Side-chain substitutions in a nanobody directed at the UPF0235 protein KGQ41_04505

The target was KGQ41_04505, a UPF0235 family protein from an alphaproteobacterium, possibly represented here by a single domain.

Target sequence: MGDYLSISGNTATLRIRLTPKAAKNGIGGTFTDEKGNVWLKASVTAVPEKGRANEALIELLSKTFKIRKTAITLASGETDRHKIFKISDIDEAATVRMRAPASAS

The site considered here included helical residues from Leu60 to Thr64 and from Glu92 to Ala100, the strand residues Gly26 and Ile27, Lys66 in a loop, and the tail from Pro101 to Ser105. The binder was a 118-residue nanobody, with three complementarity-determining regions (CDRs) on a supporting framework. Its residues are numbered sequentially, not by an antibody convention.

Starting binder sequence: EVQLQESGGGLVQAGGSLRLSCAASGSSISGYYVGWYRQAPGKQREVVAVINPDGTAVYVDSVKGRFTISRDNAKNTVYLQMNSLKPEDTAVYYCNVHSYGLGGSEEWGKGTLVTVSS

This is the structural model for those sequences.
Amino acid sequence: MGDYLSISGNTATLRIRLTPKAAKNGIGGTFTDEKGNVWLKASVTAVPEKGRANEALIELLSKTFKIRKTAITLASGETDRHKIFKISDIDEAATVRMRAPASAS
Amino acid sequence: EVQLQESGGGLVQAGGSLRLSCAASGSSISGYYVGWYRQAPGKQREVVAVINPDGTAVYVDSVKGRFTISRDNAKNTVYLQMNSLKPEDTAVYYCNVHSYGLGGSEEWGKGTLVTVSS
């Protein structure tokens, strides 16, 4: 429960499974891959070309969790639907917001 | 467009209880995440609890075990039951709704003051 989010000090690692070209932008629900890793599902309407889906995803994360875009760094998965972000300077309030969508279907 | 109105604030002695209500109008909030936030004098507004559309709740550590967020979708209303109140719980309490997404709506209530005296 919450494997998609891990906290070390003021830094979070956030595992996202992105669906680009979706009907709407959204965050919610989880996906467990074949290795047992848990990913928070996100969707964006942007196409997965020229980094547009990644930019839309960062915007969505920033607005949803109330985190500055400059604190959100894509650490891996630039061309992969399974993306890992590093988020700096998080506090308990941000952590609560990031854990709330795990239960949404 | 959802409009939110909080109620239930007031003055209470430490150890007491209050129940806050957040009544929504204009549209159903059944598909929204609803949060309670608070802002103490001289501090930034902070999240207290969030309840998702299926009723699952998440709390900050300082209120766990004392506060319970709940929703009644038939009444289009969300509640915050606050027990074992402490002076540090003194704040203006706001409810907030949003759908997690760009282009989704986020709406805030006007707030209700809770004062906890020692």

All structures and binding effects described here were computed, not measured. Each candidate was made from the best design up to that point, called the working design, and compared with it. The starting binder, which first filled that role, could not be placed on the target with confidence.

The first candidate, E106D, was checked in silico and looked like a downgrade. It shortened an acidic side chain in the binder's CDR3 by one methylene group while keeping the charge. Neither version had a reliable pose, so contacts could not explain the difference, and Glu106 stayed.

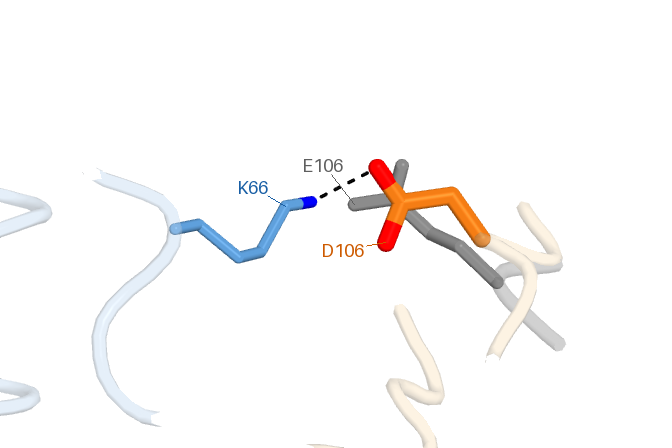
E106D near target Lys66, with the old binder overlaid on the new pose; close-ups show the old side chain in gray, the new in orange and target residues in blue. Dashes in these pictures mark polar contacts in a single prediction; some don't hold up in repeat predictions, and the text doesn't count them.

Y100D seemed to diminish predicted affinity. A large aromatic residue in CDR3 gave way to a small, charged one, which offers less surface for packing and is costly to bury. The complex remained uncertain, and the substitution was dropped.

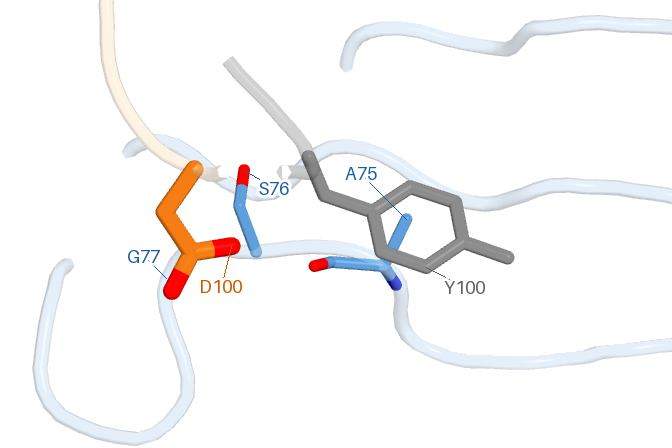
Y100D with target Ala75, Ser76 and Gly77, the old binder overlaid on the new pose.

The binder with Y100R was expected to bind less avidly than the working design. Arginine supplied a long, positively charged side chain at the same CDR3 position, but no convincing pose emerged. Neither sign of charge had improved on tyrosine, which was kept.

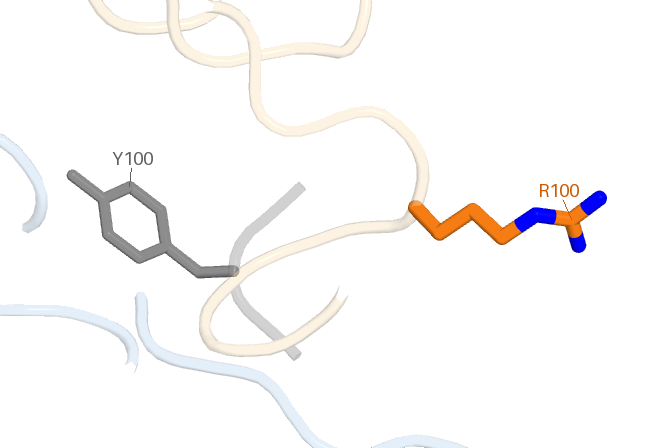
Y100R, the old binder overlaid on the new pose, with no target residue near enough to draw.

Predicted binding after Y59F was weaker. This substitution in CDR2 preserved the aromatic ring and removed only its hydroxyl group. With the binder's position still unsettled, no lost hydrogen bond could be identified, and Tyr59 remained.

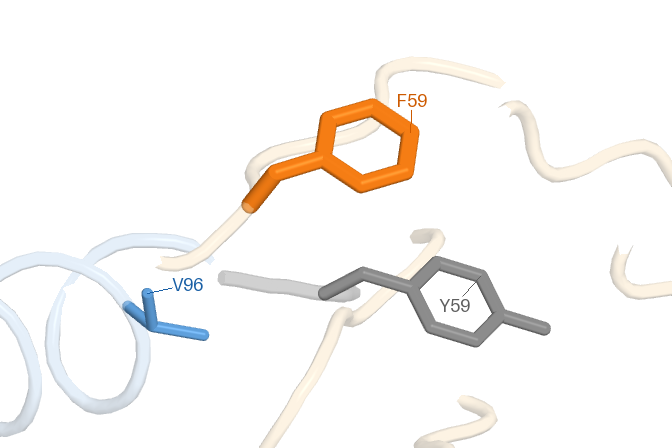
Y59F shown with target Val96.

The H98F variant bound the target worse in the model. Phenylalanine replaced the polar imidazole of this CDR3 residue with a ring that cannot form conventional hydrogen bonds. The extra hydrophobicity produced no dependable pose, and the candidate was set aside.

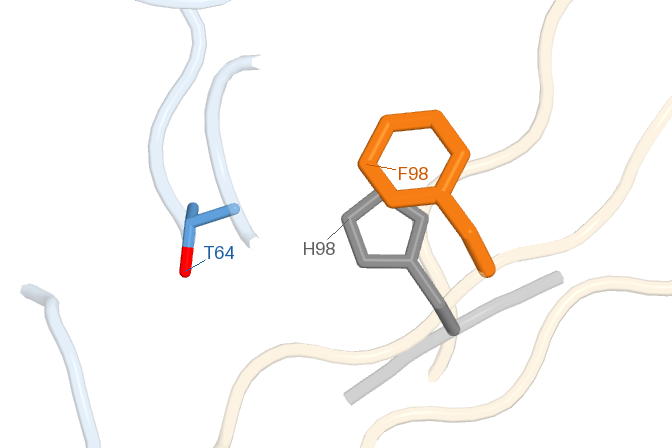
H98F shown with target Thr64.

Evaluated computationally, V58L appeared to be a step backward. Leucine kept this CDR2 position aliphatic but was longer and branched farther from the backbone. The structures were too uncertain to show whether shape was the cause. Val58 was retained.

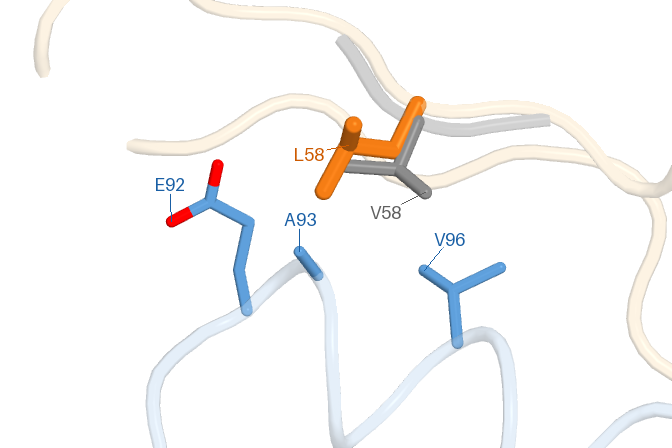
V58L with target Glu92, Ala93 and Val96, the old binder overlaid on the new pose.

The combination Y33T/Y100R/L102Y appeared to lower computed affinity. It removed aromatic rings from CDR1 and CDR3 and introduced another farther along CDR3. There was no trustworthy interface to inspect and no way to divide the loss among the substitutions, all of which were discarded.

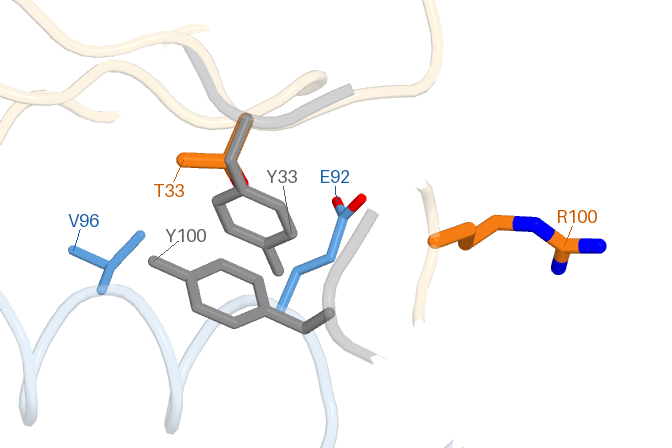
Y100R and Y33T with target Glu92 and Val96, the old binder overlaid on the new pose.

With Y100N, the binder was predicted to hold the target less tightly than the working design did. A small neutral amide thus fared poorly where charged residues also had. This suggested some value in the tyrosine ring, although the pose was still unresolved, and Tyr100 stayed.

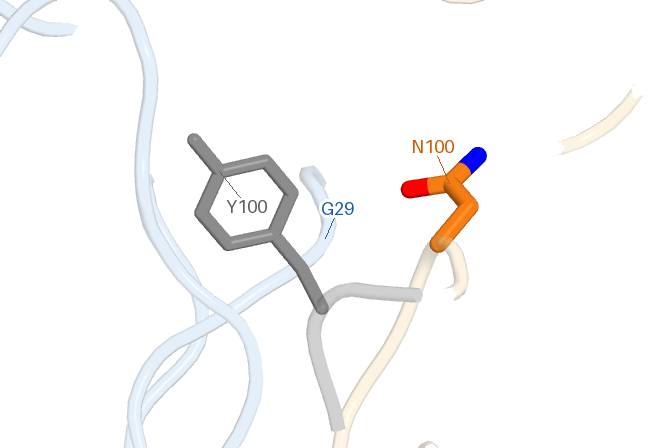
Y100N with target Gly29, the old binder overlaid on the new pose.

Modelled binding after D54E/Y100L/G101N was weaker. The candidate lengthened an acid in CDR2, exchanged the CDR3 tyrosine for an aliphatic residue, and replaced the flexible glycine beside it. It too lacked a credible pose, leaving the cause unknown, and was not carried forward.

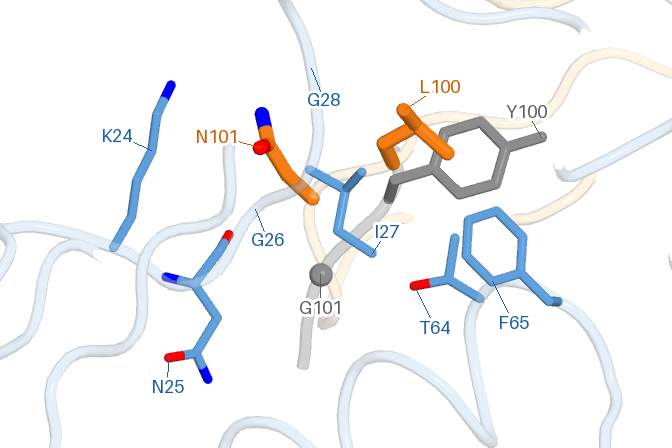
Y100L and G101N with target Lys24 through Gly28, Thr64 and Phe65.

The D54E/Y59R/E106L variant was predicted to bind worse. Alongside the longer acid, it put a positive charge in CDR2 and took a negative one from CDR3. No contacts could be assigned reliably, and the starting sequence remained the working design.

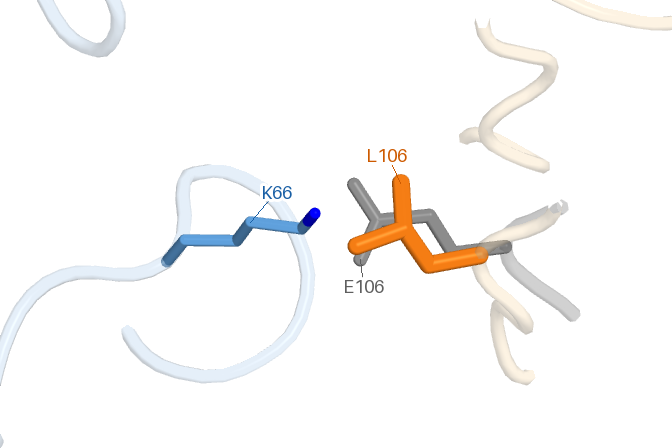
E106L near target Lys66, the old binder overlaid on the new pose.

Checked in silico, Y33F/T56F/H98W looked like a large upgrade. The binder now adopted a well-defined pose, with an aromatic residue from each CDR against the target. In CDR1, Phe33 packed against the target's Thr64, Ala100 and Pro101. In CDR2, Phe56 lay on its Ala100, Ala102 and Ser103. In CDR3, Trp98 rested against the target's Lys66 and Arg97 and formed a hydrogen bond to the backbone of Thr64.

These pairings made chemical sense. Alanine and proline present compact nonpolar surfaces that a flat ring can cover, and lysine and arginine have long hydrocarbon stems despite their charged tips. Tryptophan can lie along such stems while donating a hydrogen bond from its indole NH, a group that phenylalanine, tried earlier at position 98, lacks. Because the substitutions arrived together, none could be credited individually. All three entered the working design.

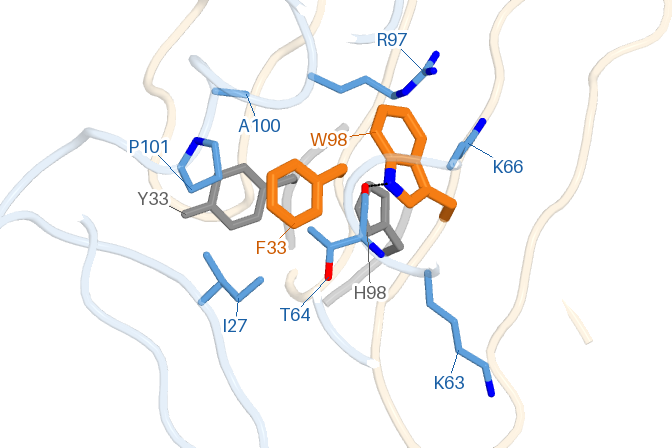
Y33F and H98W with target Ile27, Lys63, Thr64, Lys66, Arg97, Ala100 and Pro101.

D54V/F56V/W98F seemed to diminish predicted affinity sharply, and the defined pose was lost. The binder's Asp54 had only grazed target Ser103, whereas Phe56 had covered the start of the tail and Trp98 had provided both packing and a backbone hydrogen bond. Smaller side chains at 56 and 98 plausibly removed much of that support, though the shares of the three substitutions could not be separated. The candidate was rejected.

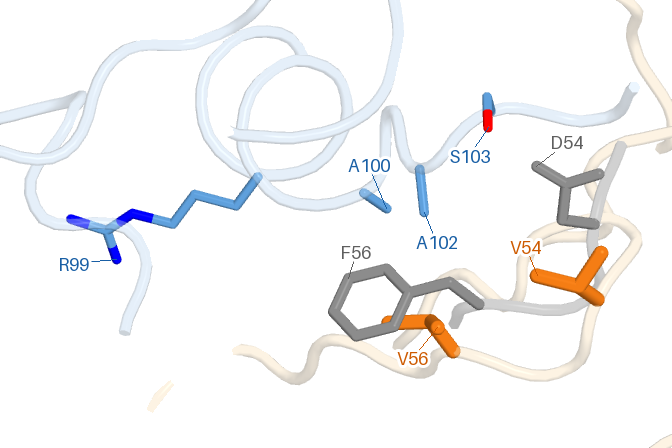
F56V and D54V with target Arg99, Ala100, Ala102 and Ser103.

The binder with V58Q was expected to bind far less avidly than the working design. Its Val58 had sat against Val96, Arg99 and Ala100 on the target helix, and with glutamine the binder could no longer be placed reliably. An amide is poorly suited to such a largely nonpolar patch, since it gives up water without an obvious replacement partner. Together with the less certain leucine result, this suggested that compact shape mattered as well as hydrophobicity. Valine was kept.

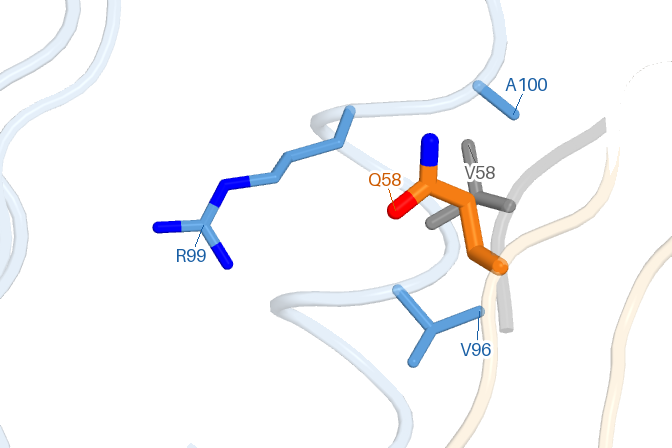
V58Q with target Val96, Arg99 and Ala100.

Computed binding after F56N was weaker. The pose survived, and the binder's Asn56 hydrogen-bonded to the backbone of target Ala100 and Ala102 in place of the ring's packing. Elsewhere, the framework residue Tyr37 lost its hydrogen bond to target Arg97. The binder's Asp61 gained a backbone hydrogen bond to target Glu92, but also brought its negative charge close to that acid. The new polar contacts apparently did not repay the lost packing and these other shifts, so Phe56 stayed.

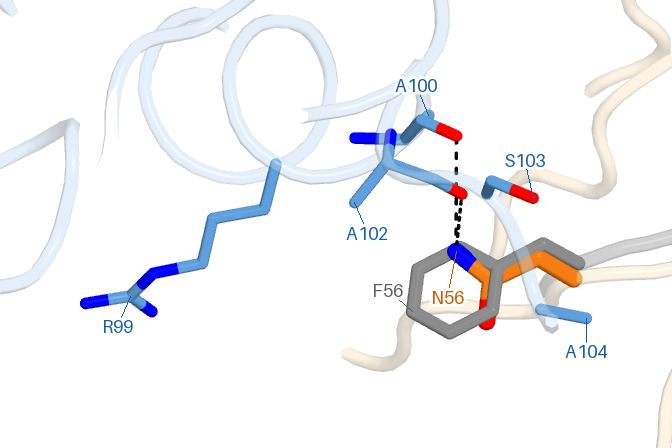
F56N with target Arg99, Ala100, Ala102, Ser103 and Ala104.

The D54H variant bound the target far better in the prediction. Where the aspartate in CDR2 had scarcely reached target Ser103, histidine packed against Ala104 and Ser105, extending the interface to the end of the tail. A larger, mostly uncharged ring probably lay more easily on these small residues than a strongly hydrated carboxylate could. The binder's Asn52 also moved its hydrogen bond from the side chain of Ser103 to the backbone, and its Tyr100 gained contact with target Ile27. The benefit may therefore have included better seating of the whole binder. His54 joined the working design.

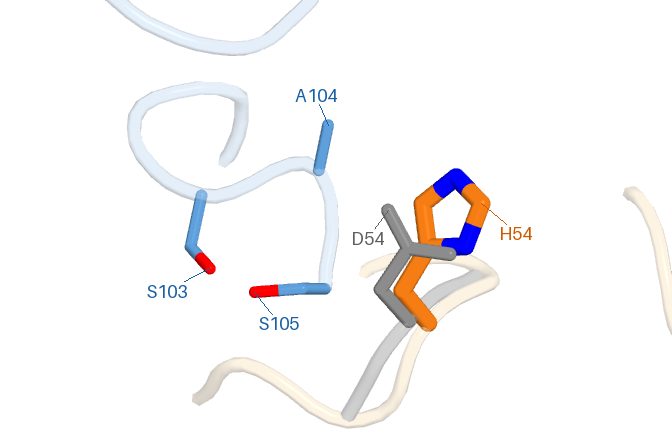
D54H with target Ser103, Ala104 and Ser105.

When modelled, F56Q looked like a severe downgrade. The ring's packing on target Ala100, Ala102 and Ser103 was removed, and no dependable pose remained. Glutamine carries the same amide as asparagine on a longer, more flexible arm, which may have been harder to fit against the target backbone, although the two were tested in different backgrounds. Both fell short of phenylalanine, which was retained.

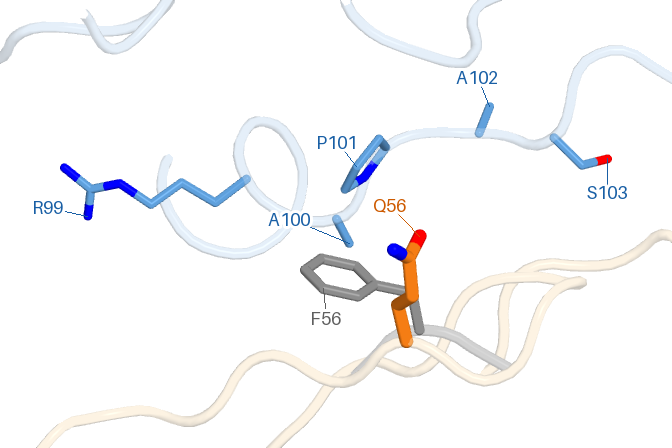
F56Q with target Arg99 through Ser103.

E106D, applied to this working design, seemed to enhance predicted affinity. Both glutamate and aspartate formed a salt bridge from CDR3 to target Lys66, so the contacts alone did not explain the gain. The shorter acid may have lost less conformational freedom in making the same pair. Asp106 was adopted. The identical substitution had looked unfavorable in the starting binder, a reminder that a result obtained without a settled pose need not hold once an interface has formed.

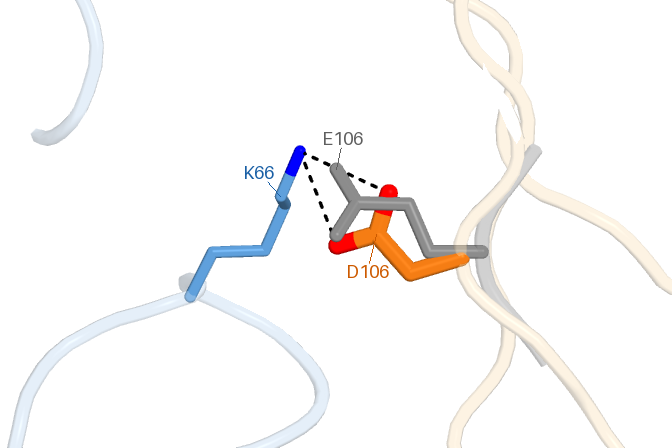
E106D shown with target Lys66.

The best design overall was thus Y33F/D54H/T56F/H98W/E106D. It had a confidently modelled interface and was predicted to bind far better than the starting nanobody.

Final binder sequence: EVQLQESGGGLVQAGGSLRLSCAASGSSISGYFVGWYRQAPGKQREVVAVINPHGFAVYVDSVKGRFTISRDNAKNTVYLQMNSLKPEDTAVYYCNVWSYGLGGSDEWGKGTLVTVSS

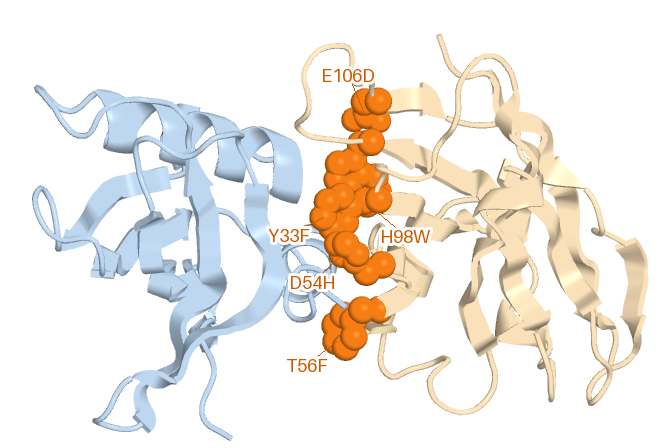
The whole final complex, with the target in pale blue, the binder in pale orange and the side chains that differ from the start as orange spheres.

For this target, the predictions favored ring-shaped side chains laid over small residues and the stems of basic ones. The binder's Phe33 and Phe56 covered the region around target Ala100, and position 56 preferred phenylalanine to either amide. His54 continued along the tail, packing on Ala104 and Ser105 and, in the final model, hydrogen-bonding to the Ala104 backbone. The binder's Asn52 added hydrogen bonds to the backbone of Ala100 and Ser103. Compact nonpolar residues suited the helix around target Val96, which was contacted by the binder's Val47, Val50 and Val58, although only position 58 was varied.

Around target Lys66 and Arg97, the predictions favored tryptophan at binder position 98 and a short acid at 106. The binder's Asn96 and Tyr37 supplied hydrogen bonds to the lysine and arginine, respectively, while Tyr100 packed against target Gly26, Ile27 and Leu60. The changes to avoid were polar residues in place of Phe56 or Val58, joint shrinking of the rings at 56 and 98 and, on less certain evidence, replacement of Tyr100. Acids near target Glu92 also warranted caution: the binder's Glu46 remained close to it, and relief of that possible repulsion was never tested.